Side-chain changes in a minibinder designed against ScpB

The target is the SMC-Scp complex subunit ScpB from Bacillota.

Target sequence: MNKDYVINLINAMLYANGEPITLSRFLQILEMEKEDFFEIMNEHIENLKKSKSGVLIRRVEDAYQMCTNPLYFTTVRQLFEKKKTETLSRAAYETLAIIAYNKEATRAKIEAIRGNSDSPLKTLLERGLIIEAGRLEAPGRPVLYKPAEEFYRAFDVSALDELIPLDNFDEEPEEESSETNDNQQLSE

Starting binder sequence: MSKFSKYFDELMEKIGDKELLEDIEEIANSPENAIEIMKKIVKKWKKELKEGGLSDESAPIIVLALVLEIQYIVQKKKEEEEEEN

Backbone model:
């Protein structure tokens, strides 16, 4: 039997099974002598290590198991993380700014300012940049949103006050600001 | 469409992608001067919004949204550079 063909069969069998395959089951299915199988399998295991393959084969007692190479663990584990690393849409930045500027806001308040915010609110919640901070005591008991702790870690909030001196926004471009916008208004 | 979204769209059309990228690059290359560079950019944006007729409560929020976007892009760019070495 061709050596490369046997190696490909071993890989296919381990991938398809997902669980360890015993030595005896390999010998039975492949119809190989034990010593011939050991020669091919041991060489294959060593070549996977030398080539820094993404997958390895390990022997545990009388069974063989395919596993990921620990060399790539940091990248591989990202498959199991739900967080996205993509940039936010402009609608999401608008919505985040409304919530952060007002300290907290209902959907109605956000929508009065920018319009429909179903999608950006969902995205911001999924990214952990905002949280549901309770409900407003008003008809319908609407949800209040506020920035999450991750927002304060992701952005330099203290620098924002320096960049956006909101009390003289309408004046000609002089450097000083004499008024603070403390709009903490909640929607009804 | 709300006044906020309308003004935001108009400002973004005036900025253009090339000018925004140049501003981001300047901030990333001069982190010690980033606040002063941002102040000049914010002043420019406030002037453009004012000339477009915006003088209401929405203007500061629009500017804040753009500042947040720039800060995030600059931070992600720095993280990518550190991982590539």
């Amino acid at each position: 039997m061709n050596k490369d063909y046997v190696i490909n069969l071993i890989n296919a069998m381990l991938y398809a099974n997902g669980e360890p395959i015993t030595l005896s089951r390999f010998l039975q299915i492949l119809e190989m002598e034990k010593e011939d199988f050991f020669e091919i399998m041991n060489e294959h295991i060593e070549n996977l290590k030398k080539s820094k393959s993404g997958v390895l084969i390990r022997r545990v007692e009388d069974a063989y198991q395919m596993c990921t190479n620990p060399l790539y663990f940091t990248t591989v584990r990202q498959l199991f993380e739900k967080k996205k690393t993509e940039t936010l849409s402009r609608a999401a930045y608008e919505t985040l700014a409304i919530i952060a500027y007002n300290k907290e806001a209902t959907r109605a308040k956000i929508e009065a300012i920018r319009g429909n915010s179903d999608s950006p609110l969902k995205t911001l919640l999924e990214r952990g940049l905002i949280i549901e901070a309770g409900r407003l005591e008003a008809p319908g008991r609407p949800v209040l949103y506020k920035p999450a702790e991750e927002f304060y870690r992701a952005f330099d909030v203290s620098a924002l006050d320096e960049l956006i001196p909101l009390d003289n926004f309408d004046e000609e471009p002089e450097e000083e600001s004499s008024e603070t916008n403390d709009n903490q208004q909640l929607s009804e | 469409m709300s006044k906020f979204s309308k003004y935001f769209d108009e400002l973004m059309e005036k900025i253009g992608d090339k000018e925004l990228l140049e501003d981001i690059e300047e901030i990333a290359n001069s982190p010690e001067n980033a606040i002063e560079i941002m102040k000049k950019i914010v002043k420019k944006w406030k002037k453009e919004l004012k000339e477009g007729g915006l003088s209401d409560e929405s203007a500061p929020i629009i500017v804040l949204a753009l500042v947040l976007e720039i800060q995030y892009i600059v931070q992600k760019k720095k993280e990518e550079e550190e991982e590539e070495n």

All structures and binding outcomes here are computed predictions, with no experimental measurement behind them.

Variant 1. S5T+P60Q is predicted to strengthen binding relative to the starting design. Binder Pro60, in helix 4, lies against target Tyr101 and Phe169, whereas Gln60 lies against Tyr101 and Ile164. Thr5, in binder helix 1, only grazes target Glu94 and Arg114, as serine did. Binder Ile35, Glu57 and Leu68 gain contacts with target Ala159, Tyr101 and Tyr93, respectively, while binder Lys46 leaves target Phe169. Removing a helical proline may let helix 4 settle better, though neither change is tested alone. Both are carried forward.

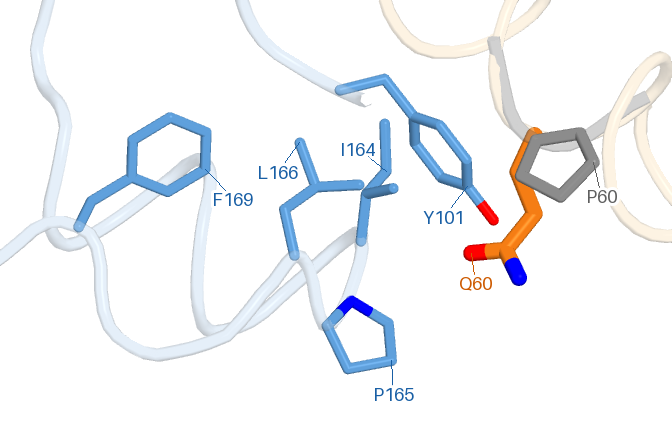
P60Q is shown near target Tyr101, Ile164 and Phe169, with the old side chain gray, the new one orange and target residues blue. Dashes in these pictures mark polar contacts in a single prediction; the text goes by what most predictions agree on, which may be fewer bonds.

Variant 2. E69I+E79L, both in helix 4, is also predicted to strengthen binding. Binder residue 69 rests against target Tyr93 before and after, and nonpolar isoleucine plausibly suits the aromatic ring better than charged glutamate. Binder residue 79 has no lasting target contact in either form. Binder Thr5 gains a hydrogen bond to the backbone of target Arg114, while binder Val63 loses target Ile164. This variant becomes the best design so far.

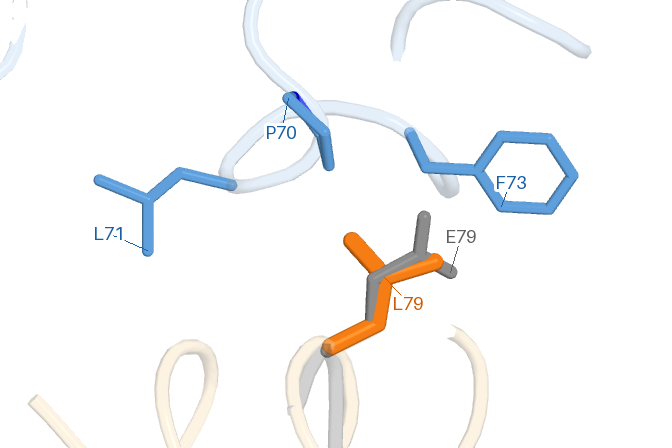
E79L is shown near target Pro70, Leu71 and Phe73, with the old binder superimposed on the new pose.

Variant 3. M12L+I61L weakens predicted binding. Binder Leu12, in helix 1, keeps methionine's contact with target Arg90. In helix 4, Ile61 touches target Ala97, Ile98 and Tyr101, but Leu61 loses Ala97, and the binder sits differently on the target. Leucine's different branching may fit this nonpolar patch less well. Neither change is kept.

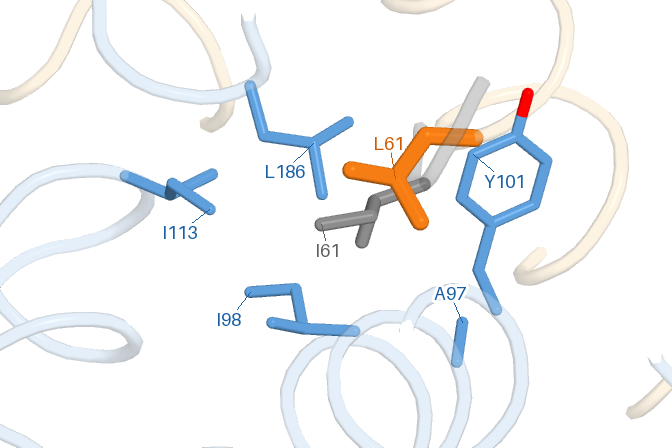
I61L is shown with target Ala97, Ile98, Tyr101 and Ile113.

Variant 4. Q71R+E84A, in helix 4, is predicted to weaken binding. Binder Gln71 touches target Asp156 and hydrogen-bonds to its backbone. Arg71 keeps that bond but leans on target Phe155 and Val157, while binder residue 84 remains without a stable contact. The binder moves: its Leu64 reaches target Ala100, but its Ser2 and Thr5 lose their hold on target Arg114. The longer arginine may be hard to accommodate, and both changes are dropped.

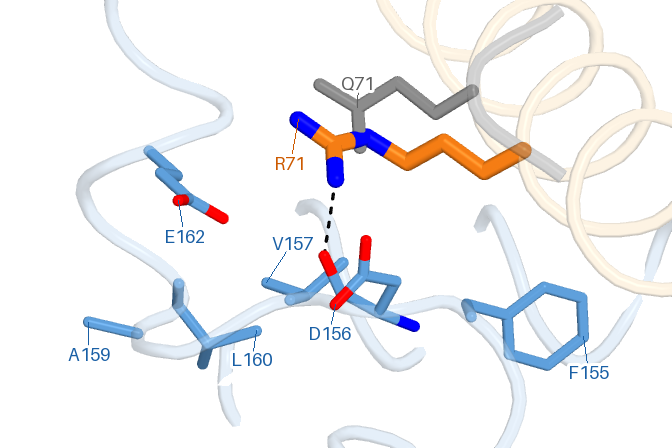
Q71R is shown with target Phe155, Asp156 and Val157.

Variant 5. I61L+V67Q is predicted to weaken binding sharply, and it is discarded. In the best design so far, binder Ile61 meets target Ala97, Ile98 and Tyr101, and Val67, also in helix 4, meets target Leu160 and Leu163. The variant cannot be placed reliably, so its contacts are unknown. A polar amide against two leucines is a plausible cause of the larger loss than in variant 3, which shares I61L.

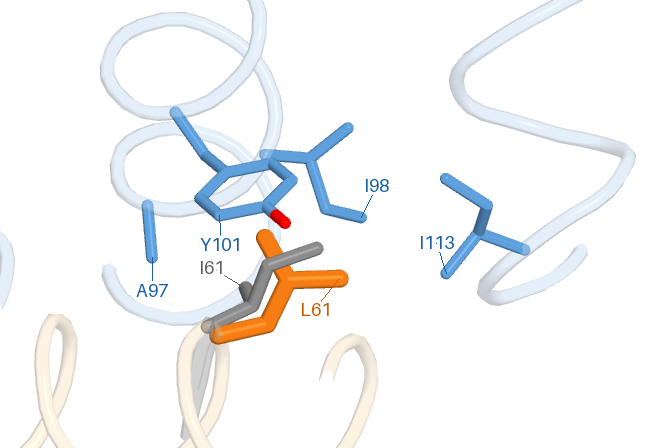
I61L is shown near target Ala97, Ile98, Tyr101 and Ile113.

Variant 6. With V42R+L79V, predicted binding weakens. Binder Val42, in helix 3, only brushes target Leu163, whereas Arg42 presses against it and hydrogen-bonds to the backbone of target Glu162. Binder residue 79 still has no consistent partner. Binder Glu57 gains a salt bridge with target Lys109, but binder Leu64 loses target Leu160. The new polar contacts may not compensate for that lost nonpolar packing. The changes are not retained.

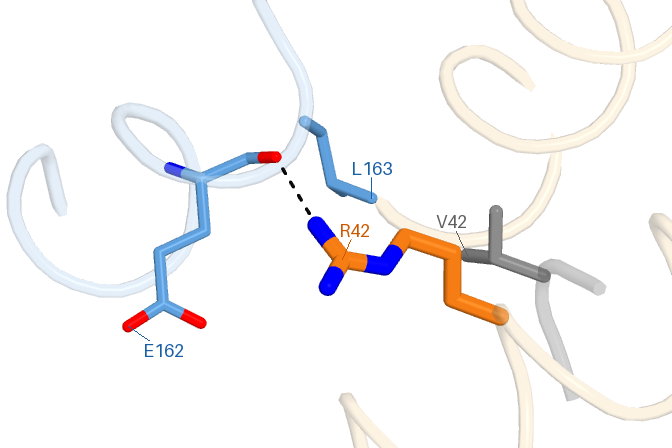
V42R is shown beside target Glu162 and Leu163.

Variant 7. F8L+E57D is predicted to weaken binding. Binder Phe8, in helix 1, lies along target Arg90 and Glu94, while the smaller Leu8 only skims Glu94. Binder Thr5 also loses its bond to target Arg114. In helix 4, Asp57 keeps glutamate's contact with target Tyr101 and adds a hydrogen bond to it. Losing the broad aromatic face seems the likelier cause, and the best design so far stands.

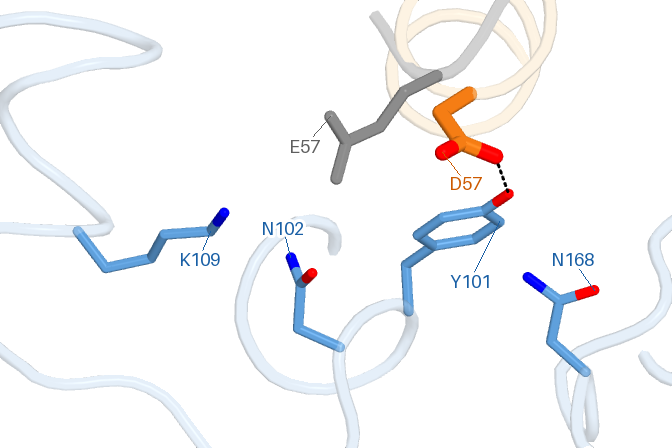
E57D is shown with target Tyr101, Asn102 and Lys109.

Variant 8. S2P+F4L also weakens predicted binding. Ser2, in the binder's opening loop, touches target Arg114 and hydrogen-bonds to its backbone, but Pro2 merely grazes target Ile113. Binder Phe4, in helix 1, spans target Glu94, Ile98, Ile113 and Arg114, of which Leu4 retains only Ile113. Binder Val63 regains target Ile164. Either change could account for the loss by loosening the binder's N-terminal end, and neither is kept.

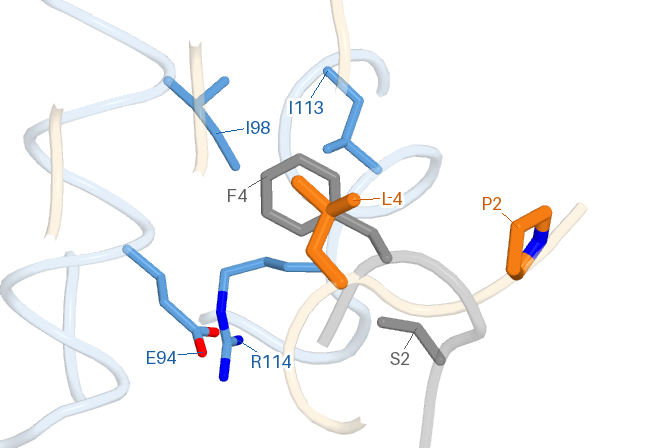
S2P+F4L is shown with target Glu94, Ile98, Ile113 and Arg114.

Variant 9. E57Q+V67K is predicted to weaken binding severely. Binder Glu57 previously touches target Tyr101, and binder Val67 touches target Leu160 and Leu163, but the variant yields no dependable arrangement from which to read contacts. Burying lysine's charge against leucines would be costly, which fits variant 5, although E57Q may contribute. Both changes are set aside.

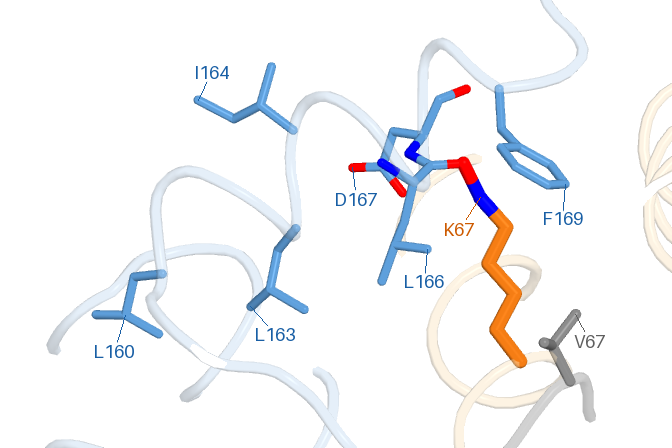
V67K is shown near target Leu160, Leu163 and Ile164.

Variant 10. E13D+Y72K is predicted to strengthen binding. Binder Glu13, in helix 1, has no persistent target contact, whereas Asp13 forms a salt bridge with target Arg90. In helix 4, Tyr72 only brushes target Thr87 and Tyr93. Lys72 instead lies against target Ala154 and Phe155 and donates a hydrogen bond to the Ala154 backbone. Each change replaces a weak or absent contact with a complementary one, so either could be responsible. Both enter the best design so far.

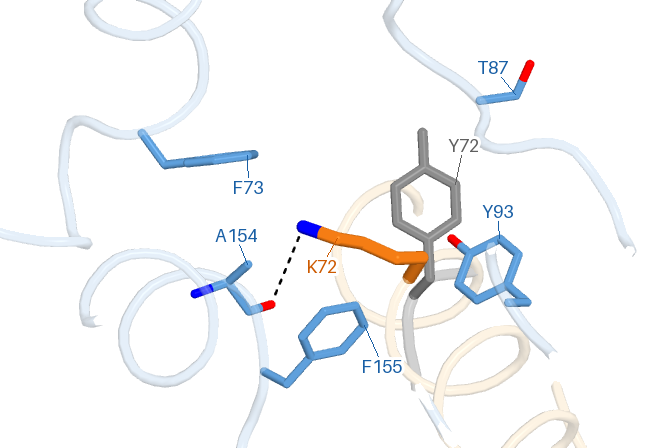
Y72K is shown with target Thr87, Tyr93, Ala154 and Phe155.

Variant 11. K39R+E83R leaves predicted binding about the same. Binder Lys39, in helix 3, rests on target Leu163, while Arg39 touches it and Glu162 only lightly. Binder residue 83, late in helix 4, loses a faint contact with target Thr74. Elsewhere, binder Lys43 and Lys78 gain contacts, binder Ile35, Leu68 and Gln71 lose some, and binder Asp9 approaches the like-charged target Glu94. These effects may offset one another. The changes are not adopted.

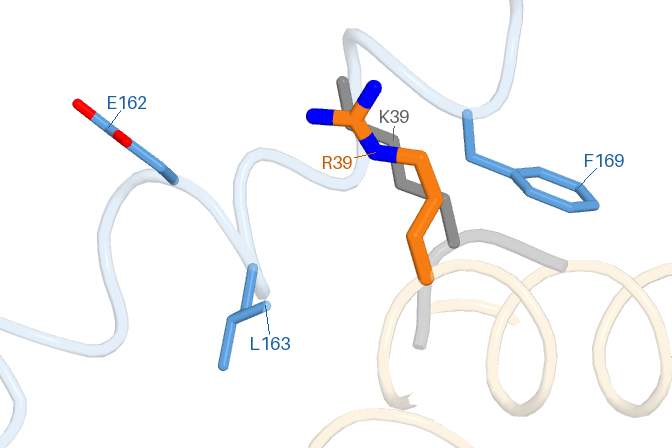
K39R is shown with target Glu162, Leu163 and Phe169.

Variant 12. F4M+K39R makes little difference to predicted binding. Binder Met4 preserves phenylalanine's contacts with target Glu94, Ile98 and Ile113, suggesting that reach matters more here than aromaticity. Binder Arg39 trades target Leu163 for a salt bridge with Glu162. Binder Ile35 and Val42 pick up target Leu163, while binder Lys72 no longer lies against target Ala154. The best design so far is unchanged.

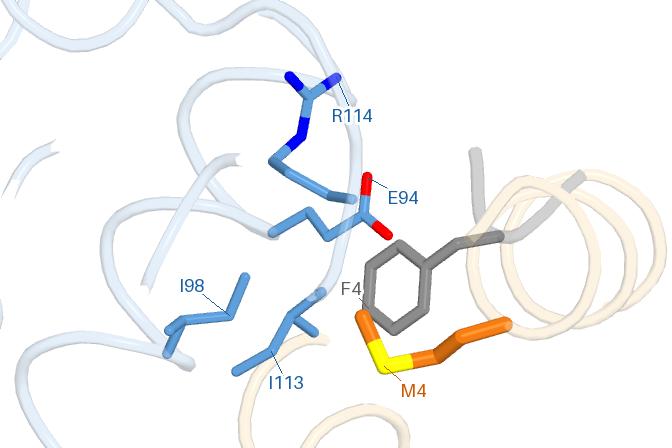
F4M is shown with target Glu94, Ile98, Ile113 and Arg114.

Variant 13. Q60M+K72R is predicted to leave binding essentially unaltered and is not kept. Binder Met60 adds target Ile164 to glutamine's contact with Tyr101. Binder Arg72 gives up target Ala154 and Phe155, including the hydrogen bond, and only skims Thr85 and Tyr93. Binder Val42 gains target Leu163, and binder Asp9 again nears target Glu94. Either the added packing compensates, or the Lys72 bond contributes little.

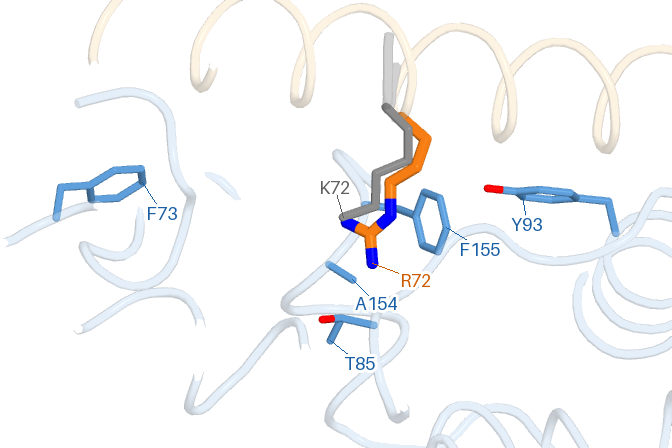
K72R is shown with target Thr85, Tyr93, Ala154 and Phe155.

Variant 14. I69F+E82N strengthens predicted binding. Binder Phe69 contacts target Tyr93, as isoleucine did, and binder residue 82, late in helix 4, loses a slight touch with target Leu71. No new partner explains the gain. A larger aromatic surface against the tyrosine is a reasonable inference, though removing the charge at 82 may also help. Both changes are carried forward.

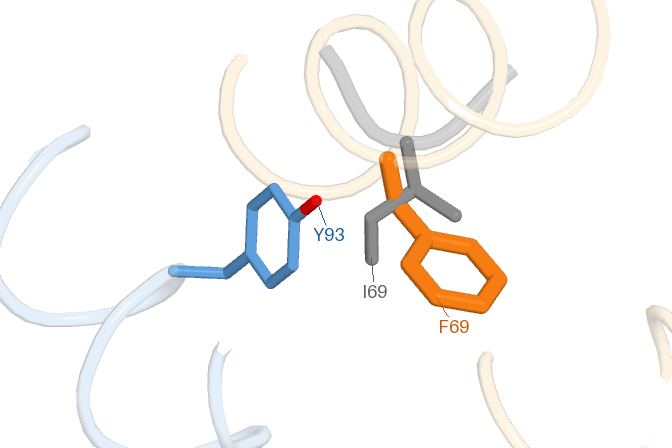
I69F is shown beside target Tyr93.

Variant 15. V67Q+Q71R is predicted to weaken binding greatly. Binder Gln67 keeps target Leu163 but loses Leu160. Binder Arg71 hydrogen-bonds to the backbone of target Phe155 as well as Asp156, and lies against Val157 and Leu163. The binder is displaced: its Leu64 and Leu68 take up target Leu163 in place of Met38 and Lys39, and its Val63 loses target Ile164. The extra hydrogen bond apparently cannot offset the disturbed nonpolar packing, so the variant is dropped.

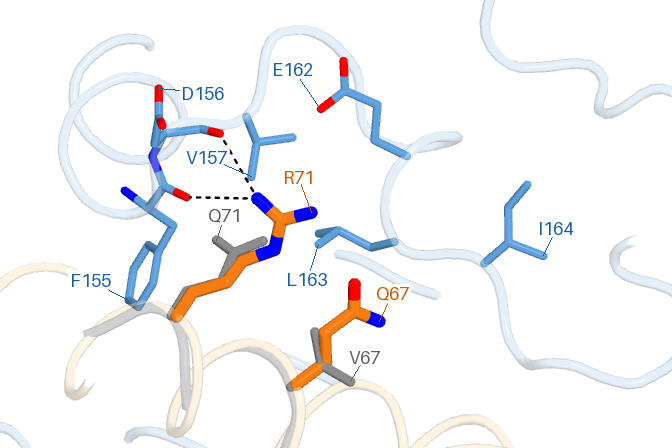
V67Q+Q71R is shown near target Phe155, Asp156, Val157 and Leu163, with the old binder superimposed on the new pose.

Variant 16. Q71R+N82A weakens predicted binding and is not retained. Binder Arg71 loses glutamine's backbone bond to target Asp156 and only grazes Phe155, Asp156 and Ala159. Binder residue 82 has no regular contact in either form. Binder Gln60 gains a hydrogen bond to target Tyr101, but binder Lys39, Val63 and Leu64 lose target Leu163, Ile164 and Leu160, respectively. Arginine again seems to unsettle packing, and the milder loss suggests that V67Q adds to the damage in variant 15.

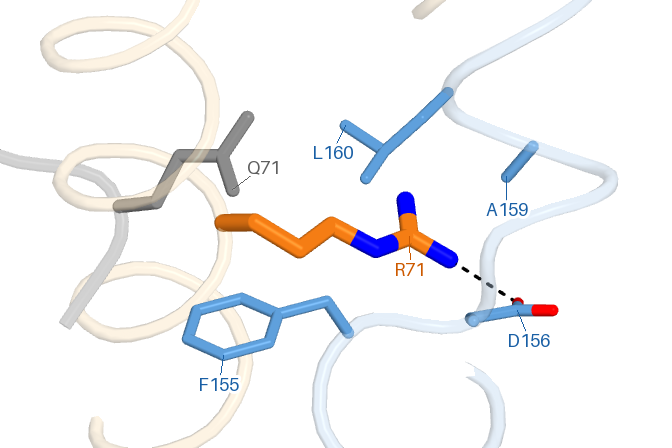
Q71R is shown with target Phe155, Asp156, Ala159 and Leu160.

The best design overall is variant 14, which carries S5T+E13D+P60Q+E69F+Y72K+E79L+E82N. It is predicted to bind much more strongly than the starting design, and its interface is modelled with confidence.

Final binder sequence: MSKFTKYFDELMDKIGDKELLEDIEEIANSPENAIEIMKKIVKKWKKELKEGGLSDESAQIIVLALVLFIQKIVQKKKLEENEEN

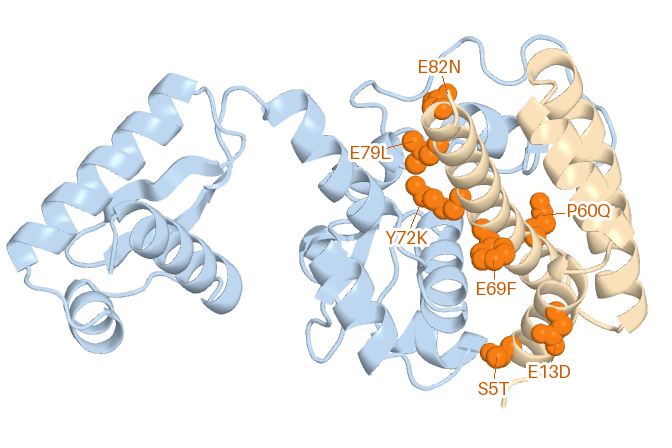
The final complex is shown with the target pale blue, the binder pale orange and side chains that differ from the start as orange spheres.

Against ScpB, the predictions favor a nonpolar face on binder helix 4. Ile61 fits target Ala97, Ile98 and Tyr101, while Val63, Leu64 and Val67 together cover target Ala97, Tyr101, Leu160, Leu163 and Ile164. Binder Leu68 sits among target Tyr93, Leu96, Phe151, Phe155 and Leu160, and binder position 69 appears to prefer a large nonpolar group against Tyr93. In helix 3, Ile35, Met38 and Lys39 add cover over target Leu163. Helix 1 favors phenylalanine or methionine at 4, against target Ile98 and Ile113, and phenylalanine at 8, along target Arg90 and Glu94.

Polar groups appear to belong around this core. Binder Asp9 and Asp13 pair with target Arg90, binder Lys39 pairs with target Glu162, and binder Gln71 and Lys72 bond to the target backbone at Asp156 and Ala154. Binder positions 39, 60 and 72 seem to tolerate some substitution.

Because changes are made in pairs, individual preferences remain inferences. The predictions argue most strongly against a polar or charged residue at binder position 67, and consistently against arginine at 71 and leucine at 61. They also discourage leucine at 4 or 8, proline at 2, arginine at 42, and new hydrogen bonds gained at the expense of nonpolar packing.